Client: A phenylalanine sits in a loop of the target, the Bacillus chemotaxis protein CheW, at the site facing this 92-residue minibinder.

The target sequence is: MDKVVVFQTQNEEYGIPIQFVVSIEKLQPLTAVPNMPDYMNGVTTVRGEITPILDTNQILYDKKTEQTDQTRMIILHSADMTYGLIVDDAKEIINVPDSSIQQLNSIAALQNSFIMGVANLEGRLLTLIDPTKLINSLEGMTEVKLQLN

The starting binder is: YTVEEIDRGFEEALADLRRQYAAAAGDPHKQRALQEVIDQLEKLRRHFLRSPGDKEKLTSLVEVVIEKINGLPFPNRKIKVQVAQIFGRMIN

Structure prediction before any mutation:
């Protein structure tokens, strides 16, 4: 039922529920910080808040994003944190009917992960991402949060 | 999704796991954990190829694969995403 921002990484489609999305922006120069994790590209200021910008390719595939004119930053607010994800492309906002979502109820081990479910949309598969569980699963982010405060 | 398209997903995931296994030479704890994931993913693949419509059994085998992935002594987000995508395509 909810609207989802669709993004691409490594030729697969992913979705983030729109209520977490602050903005979708073209990639901008970032400021490096000392000792940042490998998946972090730097920081930028969003609405007066120093915002870490992370590489989704690095997080999911252990590969740095190859930047193109389609590369985007998705700025997210989740729990008490604002952060950005660099993605290969992000050009759609779509409705995902509840009937199209394979709930992960039957896969108990996935219910506590950053994967909310998979949506089958007329030959498209969207892997639905929980941005709160994603950020909370990343090694090194606690130290980054302390450093940026 | 066709059987062949879904099986390509299995092949890609297994190739990645075998590469990780080889890269973990000298770390038997990592290698044993990776081998358990490989064995269960191969079991799932074989059952899928034999009985692609057996959704209840396939779901239970996916659960075992994900449990083994969660038991790895290191994070492996890539394989968890790959298996979730295989599952989503199989159930379709």
């Amino acid at each position: 039922m909810d609207k989802v921002v669709v993004f691409q990484t490594q030729n697969e489609e992913y979705g983030i529920p729109i209520q977490f999305v602050v903005s979708i922006e073209k990639l901008q120069p970032l400021t490096a910080v000392p000792n940042m994790p490998d998946y972090m590209n730097g920081v930028t200021t969003v609405r007066g808040e120093i915002t870490p910008i992370l590489d989704t390719n690095q997080i999911l595939y252990d590969k740095k994003t190859e930047q193109t004119d389609q590369t985007r930053m998705i700025i997210l607010h989740s729990a008490d944190m604002t952060y950005g994800l660099i993605v290969d492309d992000a050009k759609e906002i779509i409705n995902v009917p509840d009937s199209s979502i394979q709930q992960l109820n039957s896969i108990a081990a996935l219910q506590n992960s950053f994967i909310m479910g998979v949506a089958n949309l007329e030959g498209r598969l969207l892997t639905l991402i929980d941005p709160t569980k994603l950020i909370n699963s990343l090694e090194g982010m606690t130290e980054v949060k302390l450093q940026l405060n | 999704y066709t059987v062949e398209e879904i099986d390509r997903g299995f092949e890609e995931a297994l190739a990645d796991l075998r590469r990780q296994y080889a890269a973990a030479a000298g770390d038997p704890h990592k290698q044993r954990a990776l081998q358990e994931v490989i064995d269960q993913l191969e079991k799932l693949r074989r059952h899928f190829l034999r009985s692609p419509g057996d959704k209840e059994k396939l779901t239970s085998l996916v659960e075992v694969v994900i449990e083994k992935i969660n038991g790895l002594p290191f994070p492996n987000r890539k394989i968890k995403v790959q298996v979730a995508q295989i599952f989503g395509r199989m159930i379709n």

Consultant: That is target F114, which lies against binder helix 4. Every structure and outcome here is computed, and none of these binders has been made or measured.

Client: Should the binder swap N92Q bind worse than the start?

Consultant: No, it is predicted to bind about the same. The binder's terminal residue still rests on target N120, and glutamine adds a hydrogen bond to it with no evident benefit. The start remains the current lead.

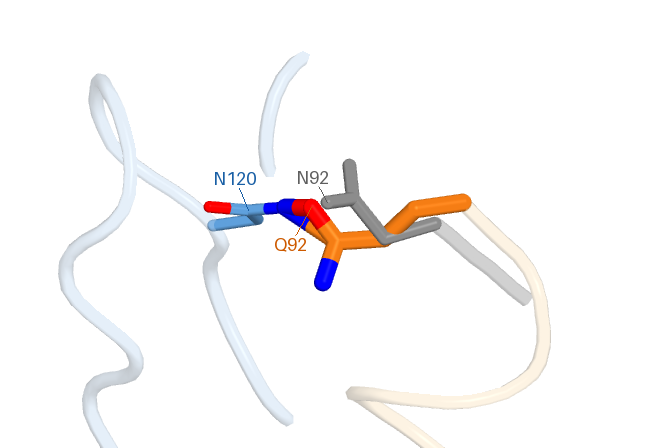
N92Q beside target N120, with the old side chain gray, the new one orange and the target blue. Here and below, any dashes link polar atoms that lie close in one sampled model; the text follows the consensus of the predictions, so the two can differ.

Client: Does R77E/F87L make a weaker binder?

Consultant: Yes, weaker in the predictions, so it is dropped. In helix 4, binder R77 forms a salt bridge with target E139, hydrogen-bonds to the I59 backbone and lies against I59 and F114. Glutamate keeps only F114. Binder F87 meets target L104 and I107, whereas leucine just grazes S106 and I107. Either loss could matter.

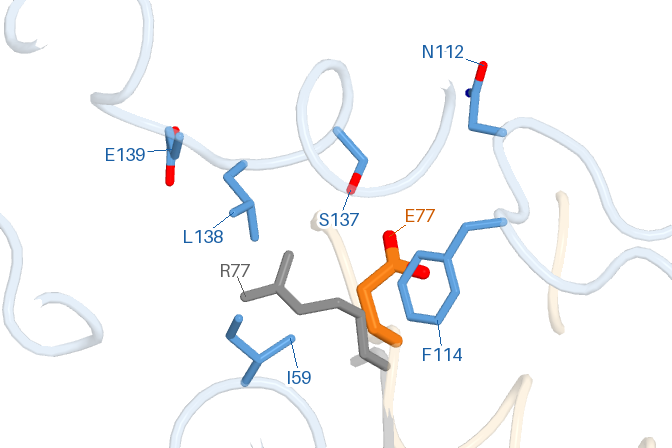
R77E with target I59, F114 and E139.

Client: How does E63R compare with the current lead?

Consultant: It probably matches the lead, which stays. In helix 3, glutamate touches target I107 and A108 and hydrogen-bonds to the A108 backbone. Arginine bonds to the S106 backbone instead, perhaps an even trade.

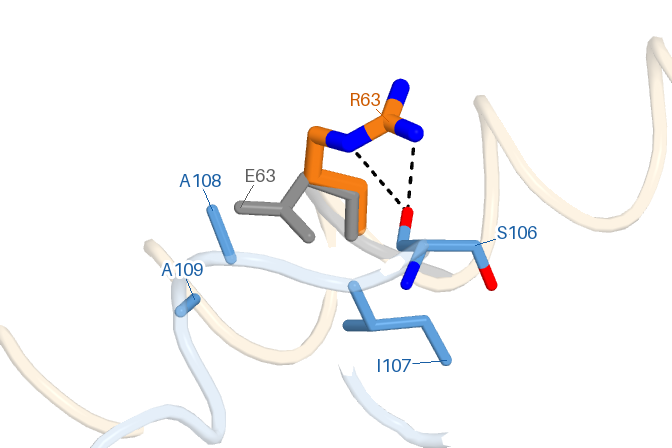
E63R with target S106, I107 and A108.

Client: Should A22E/N92Q bind worse?

Consultant: No, similar binding is expected, and neither swap is kept. Binder position 22, in helix 1, has no lasting target contact with either side chain. Binder Q92 again adds a hydrogen bond to target N120.

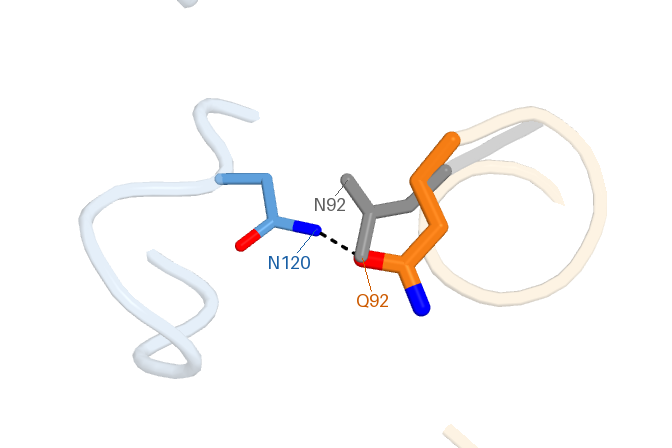
N92Q with target N120.

Client: Might P75I/R77E weaken the binder?

Consultant: Yes, it is predicted to be far weaker and is set aside. Binder loop residue P75 brushes target E139, while isoleucine finds no stable partner. Binder E77 keeps target F114 and hydrogen-bonds to S113, but loses I59 and the E139 salt bridge. The charge reversal is a suspect, though the swaps are not separated here.

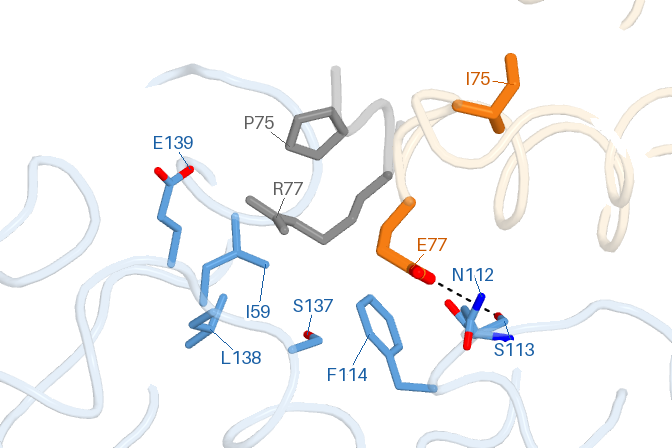
P75I/R77E with target I59, S113, F114 and E139.

Client: How would you rate I66R/R77K?

Consultant: It probably underperforms, so the lead stands. In helix 3, arginine at 66 keeps target A109 but trades L110 for L104 and a hydrogen bond to S106. Binder K77 still touches target I59 and F114 and gains L134 and S137, yet lacks the E139 salt bridge and I59 hydrogen bond. Positive charge alone may not suffice, although I66R could be responsible.

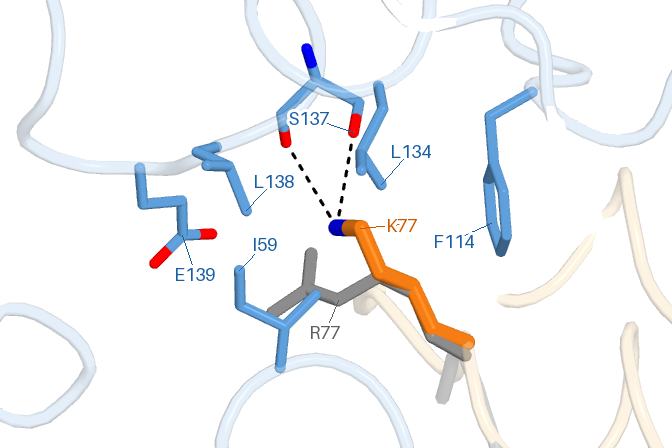
R77K with target I59, F114, L134, S137 and E139.

Client: Should G88W/I91Y bind worse than the lead?

Consultant: Yes, far worse by prediction, and it is discarded. In helix 4, binder G88 skims target V118, N120 and L125, while binder I91 rests on target Q102. The variant cannot be placed reliably, so its contacts are unknown. Tryptophan may simply not fit where glycine sits.

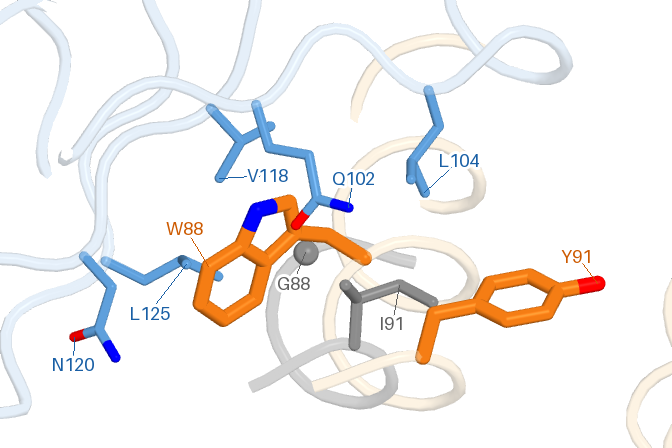
G88W/I91Y with target Q102, V118, N120 and L125.

Client: Is E63K a weaker binder?

Consultant: Not weaker, just equivalent as modelled, so E63 stays. Lysine keeps target I107 and moves the backbone hydrogen bond from A108 to S106. This binder position seems to accept either charge.

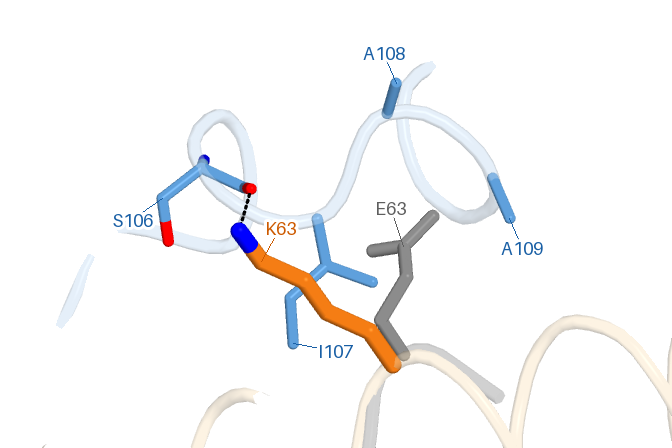
E63K with target S106, I107 and A108.

Client: Evaluate G71R/F87W against the lead.

Consultant: It probably outperforms it, and becomes the current lead. Binder position 71, in helix 3, makes no persistent target contact before or after. At binder 87, tryptophan keeps target L104, gives up I107 and reaches Q102, Q103 and V118. The larger ring plausibly buries more surface, but a contribution from G71R cannot be excluded.

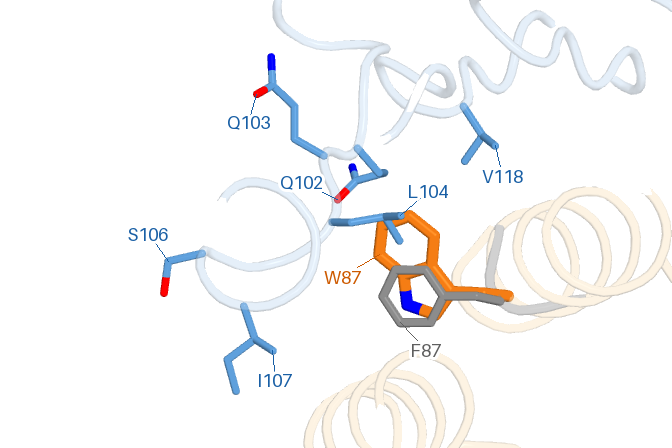
F87W with target Q102, Q103, L104, I107 and V118.

Client: Should K78R/W87F bind worse than this new lead?

Consultant: Yes, it is expected to bind worse, so the lead holds. In helix 4, binder R78 touches target Y61 as lysine does, but the backbone-to-backbone hydrogen bond with L60 disappears. Phenylalanine at 87 returns to target L104 and I107. Since binder R71 is still present, this supports a role for tryptophan, though K78R clouds the comparison.

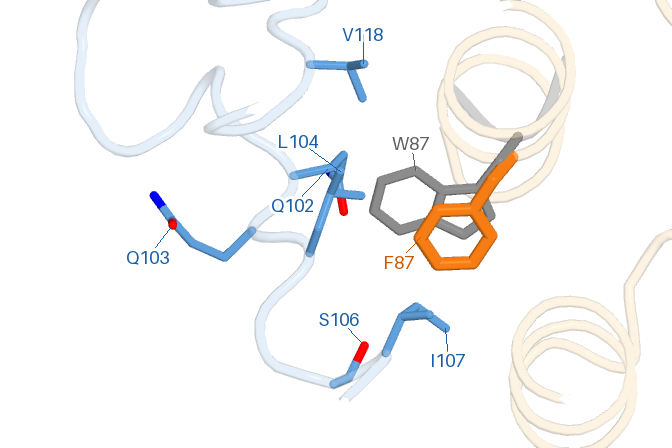
W87F with target Q102, Q103, L104, I107 and V118.

Client: Does N92Q weaken the current lead?

Consultant: No, the two are equivalent in the predictions, and N92 stays. Asparagine rests against target N120, whereas glutamine now hardly reaches it. That contact seems to count for little.

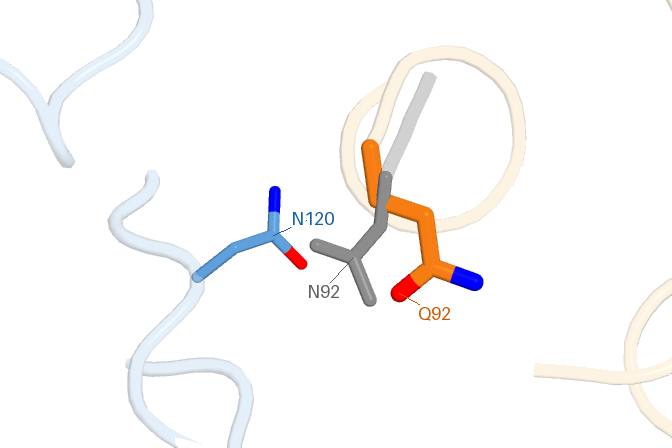
N92Q next to target N120.

Client: How does V81L compare?

Consultant: It probably matches the lead and is not adopted. In helix 4, valine sits against target Y14 and F114, and leucine also reaches L60 and I115. The contacts do not explain why that extra packing brings no gain.

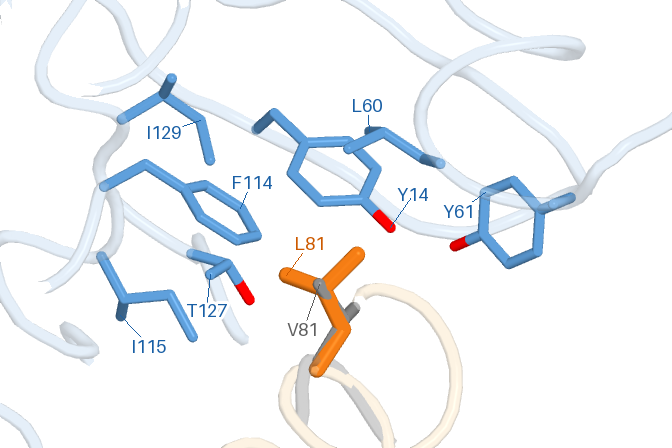
V81L with target Y14, L60, F114 and I115.

Client: Should A84Y bind worse?

Consultant: No, it is predicted to bind better, and becomes the current lead. Alanine in helix 4 only grazes target I115 and V118. Tyrosine lies against both and against L104, suggesting that its ring fills a vacant hydrophobic space. In helix 3, binder V62 and E63 also gain target L104, and binder E67 meets target A108.

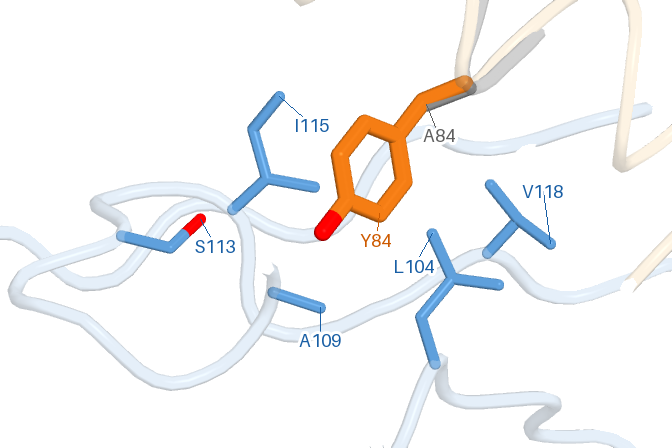
A84Y with target L104, I115 and V118.

Client: With binder Y84 in place, does V81L weaken binding?

Consultant: No, computed binding is equivalent, so valine stays. Leucine again adds target L60 and I115 to Y14 and F114. Binder Y84 gains target G117 and a hydrogen bond to the L104 backbone, without apparent reward.

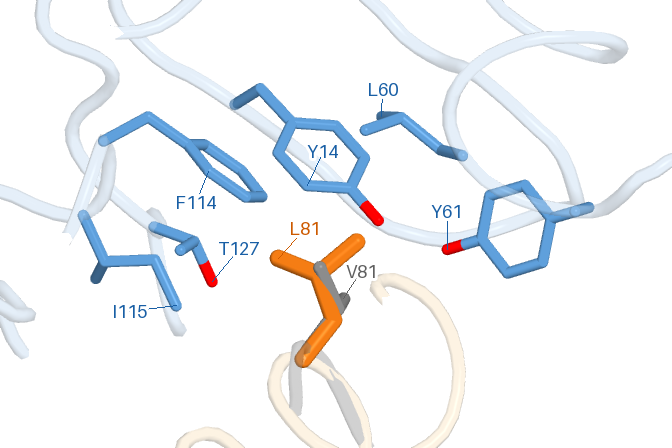
V81L among target Y14, L60, F114 and I115.

Client: What is your assessment of R77E alone?

Consultant: It probably underperforms by a wide margin, so arginine stays. In this lead, binder R77 lies along target I59, L60 and F114 and hydrogen-bonds to the S137 backbone. Glutamate retains only F114, and binder K78, K80 and V81 lose contacts too. The likely reasons are that glutamate is shorter, cannot donate that hydrogen bond and brings negative charge near target E139.

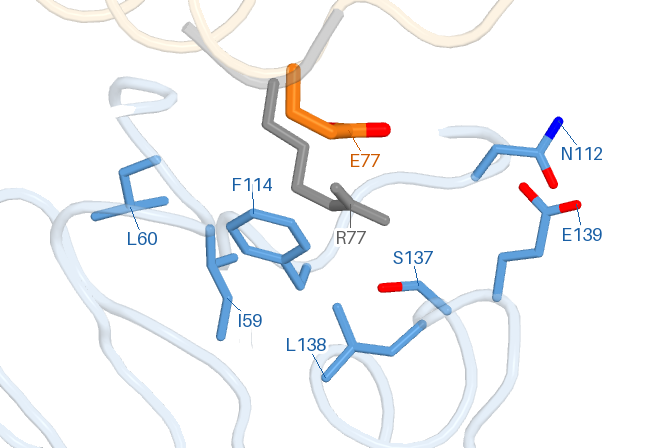
R77E with target I59, L60, F114, S137 and E139.

Client: Should E63Q bind worse than the lead?

Consultant: No, about the same is predicted, and it is not carried forward. Glutamine keeps glutamate's contacts with target L104 and S106, adding A109 and hydrogen bonds to the N105 and S106 backbones. Binder position 63 again appears indifferent among these polar side chains.

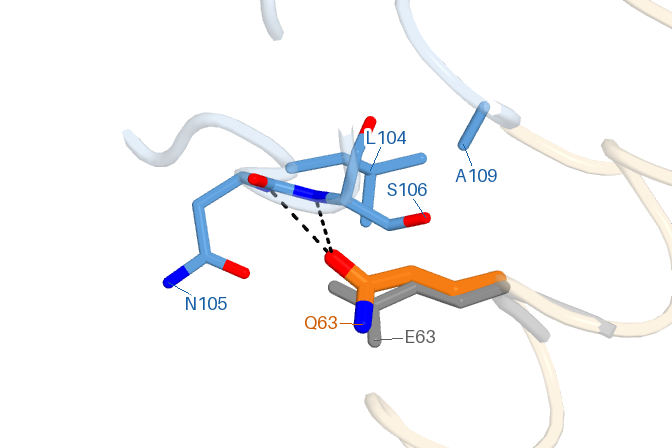
E63Q with target L104, N105, S106 and A109.

Client: Does G88L/N92T make the binder weaker?

Consultant: Yes, far weaker as modelled, so it is dropped. The backbone of binder G88 hydrogen-bonds to target N120. Leucine loses that bond and presses on target V118 and L125, while binder Q85 loses L125 and binder Y1 loses its bond to target G123. Binder T92 touches target N120 as asparagine does. Bulk at 88 may hold the helix away, consistent with G88W/I91Y, but neither variant isolates it.

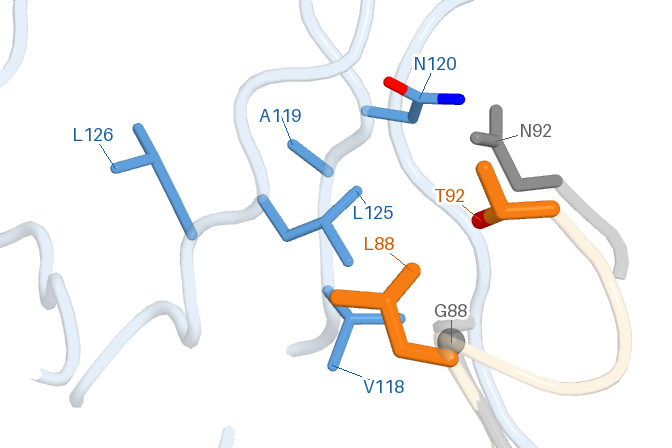
G88L/N92T with target V118, N120 and L125.

Client: Which design should we keep?

Consultant: The best overall carries G71R/A84Y/F87W. It is predicted to bind far better than the start, with a confidently modelled interface.

Its sequence is: YTVEEIDRGFEEALADLRRQYAAAAGDPHKQRALQEVIDQLEKLRRHFLRSPGDKEKLTSLVEVVIEKINRLPFPNRKIKVQVYQIWGRMIN

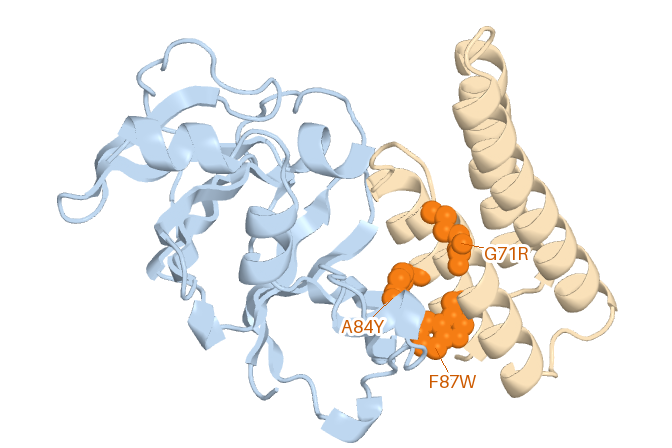
The final complex, with the target pale blue, the binder pale orange and the G71R/A84Y/F87W side chains as orange spheres.

Client: What does this target want from a binder?

Consultant: The predictions favor an interface carried by helix 4, with large aromatics over the target's L104, I115 and V118 patch. Binder Y84 has direct support, while W87 is supported only by paired swaps. They also favor arginine at binder 77, whose long chain and hydrogen-bonding tip suit target I59, L60, F114 and S137.

Valine or leucine serves at binder 81. Binder Q85 hydrogen-bonds to target Y14 and T127, and binder R89 pairs with target E12, though no variant changes either. Polar swaps at binder 63, and glutamine at 92, make little difference. Above all, the predictions favor avoiding glutamate at 77 and, less certainly, keeping glycine rather than a bulky side chain at 88.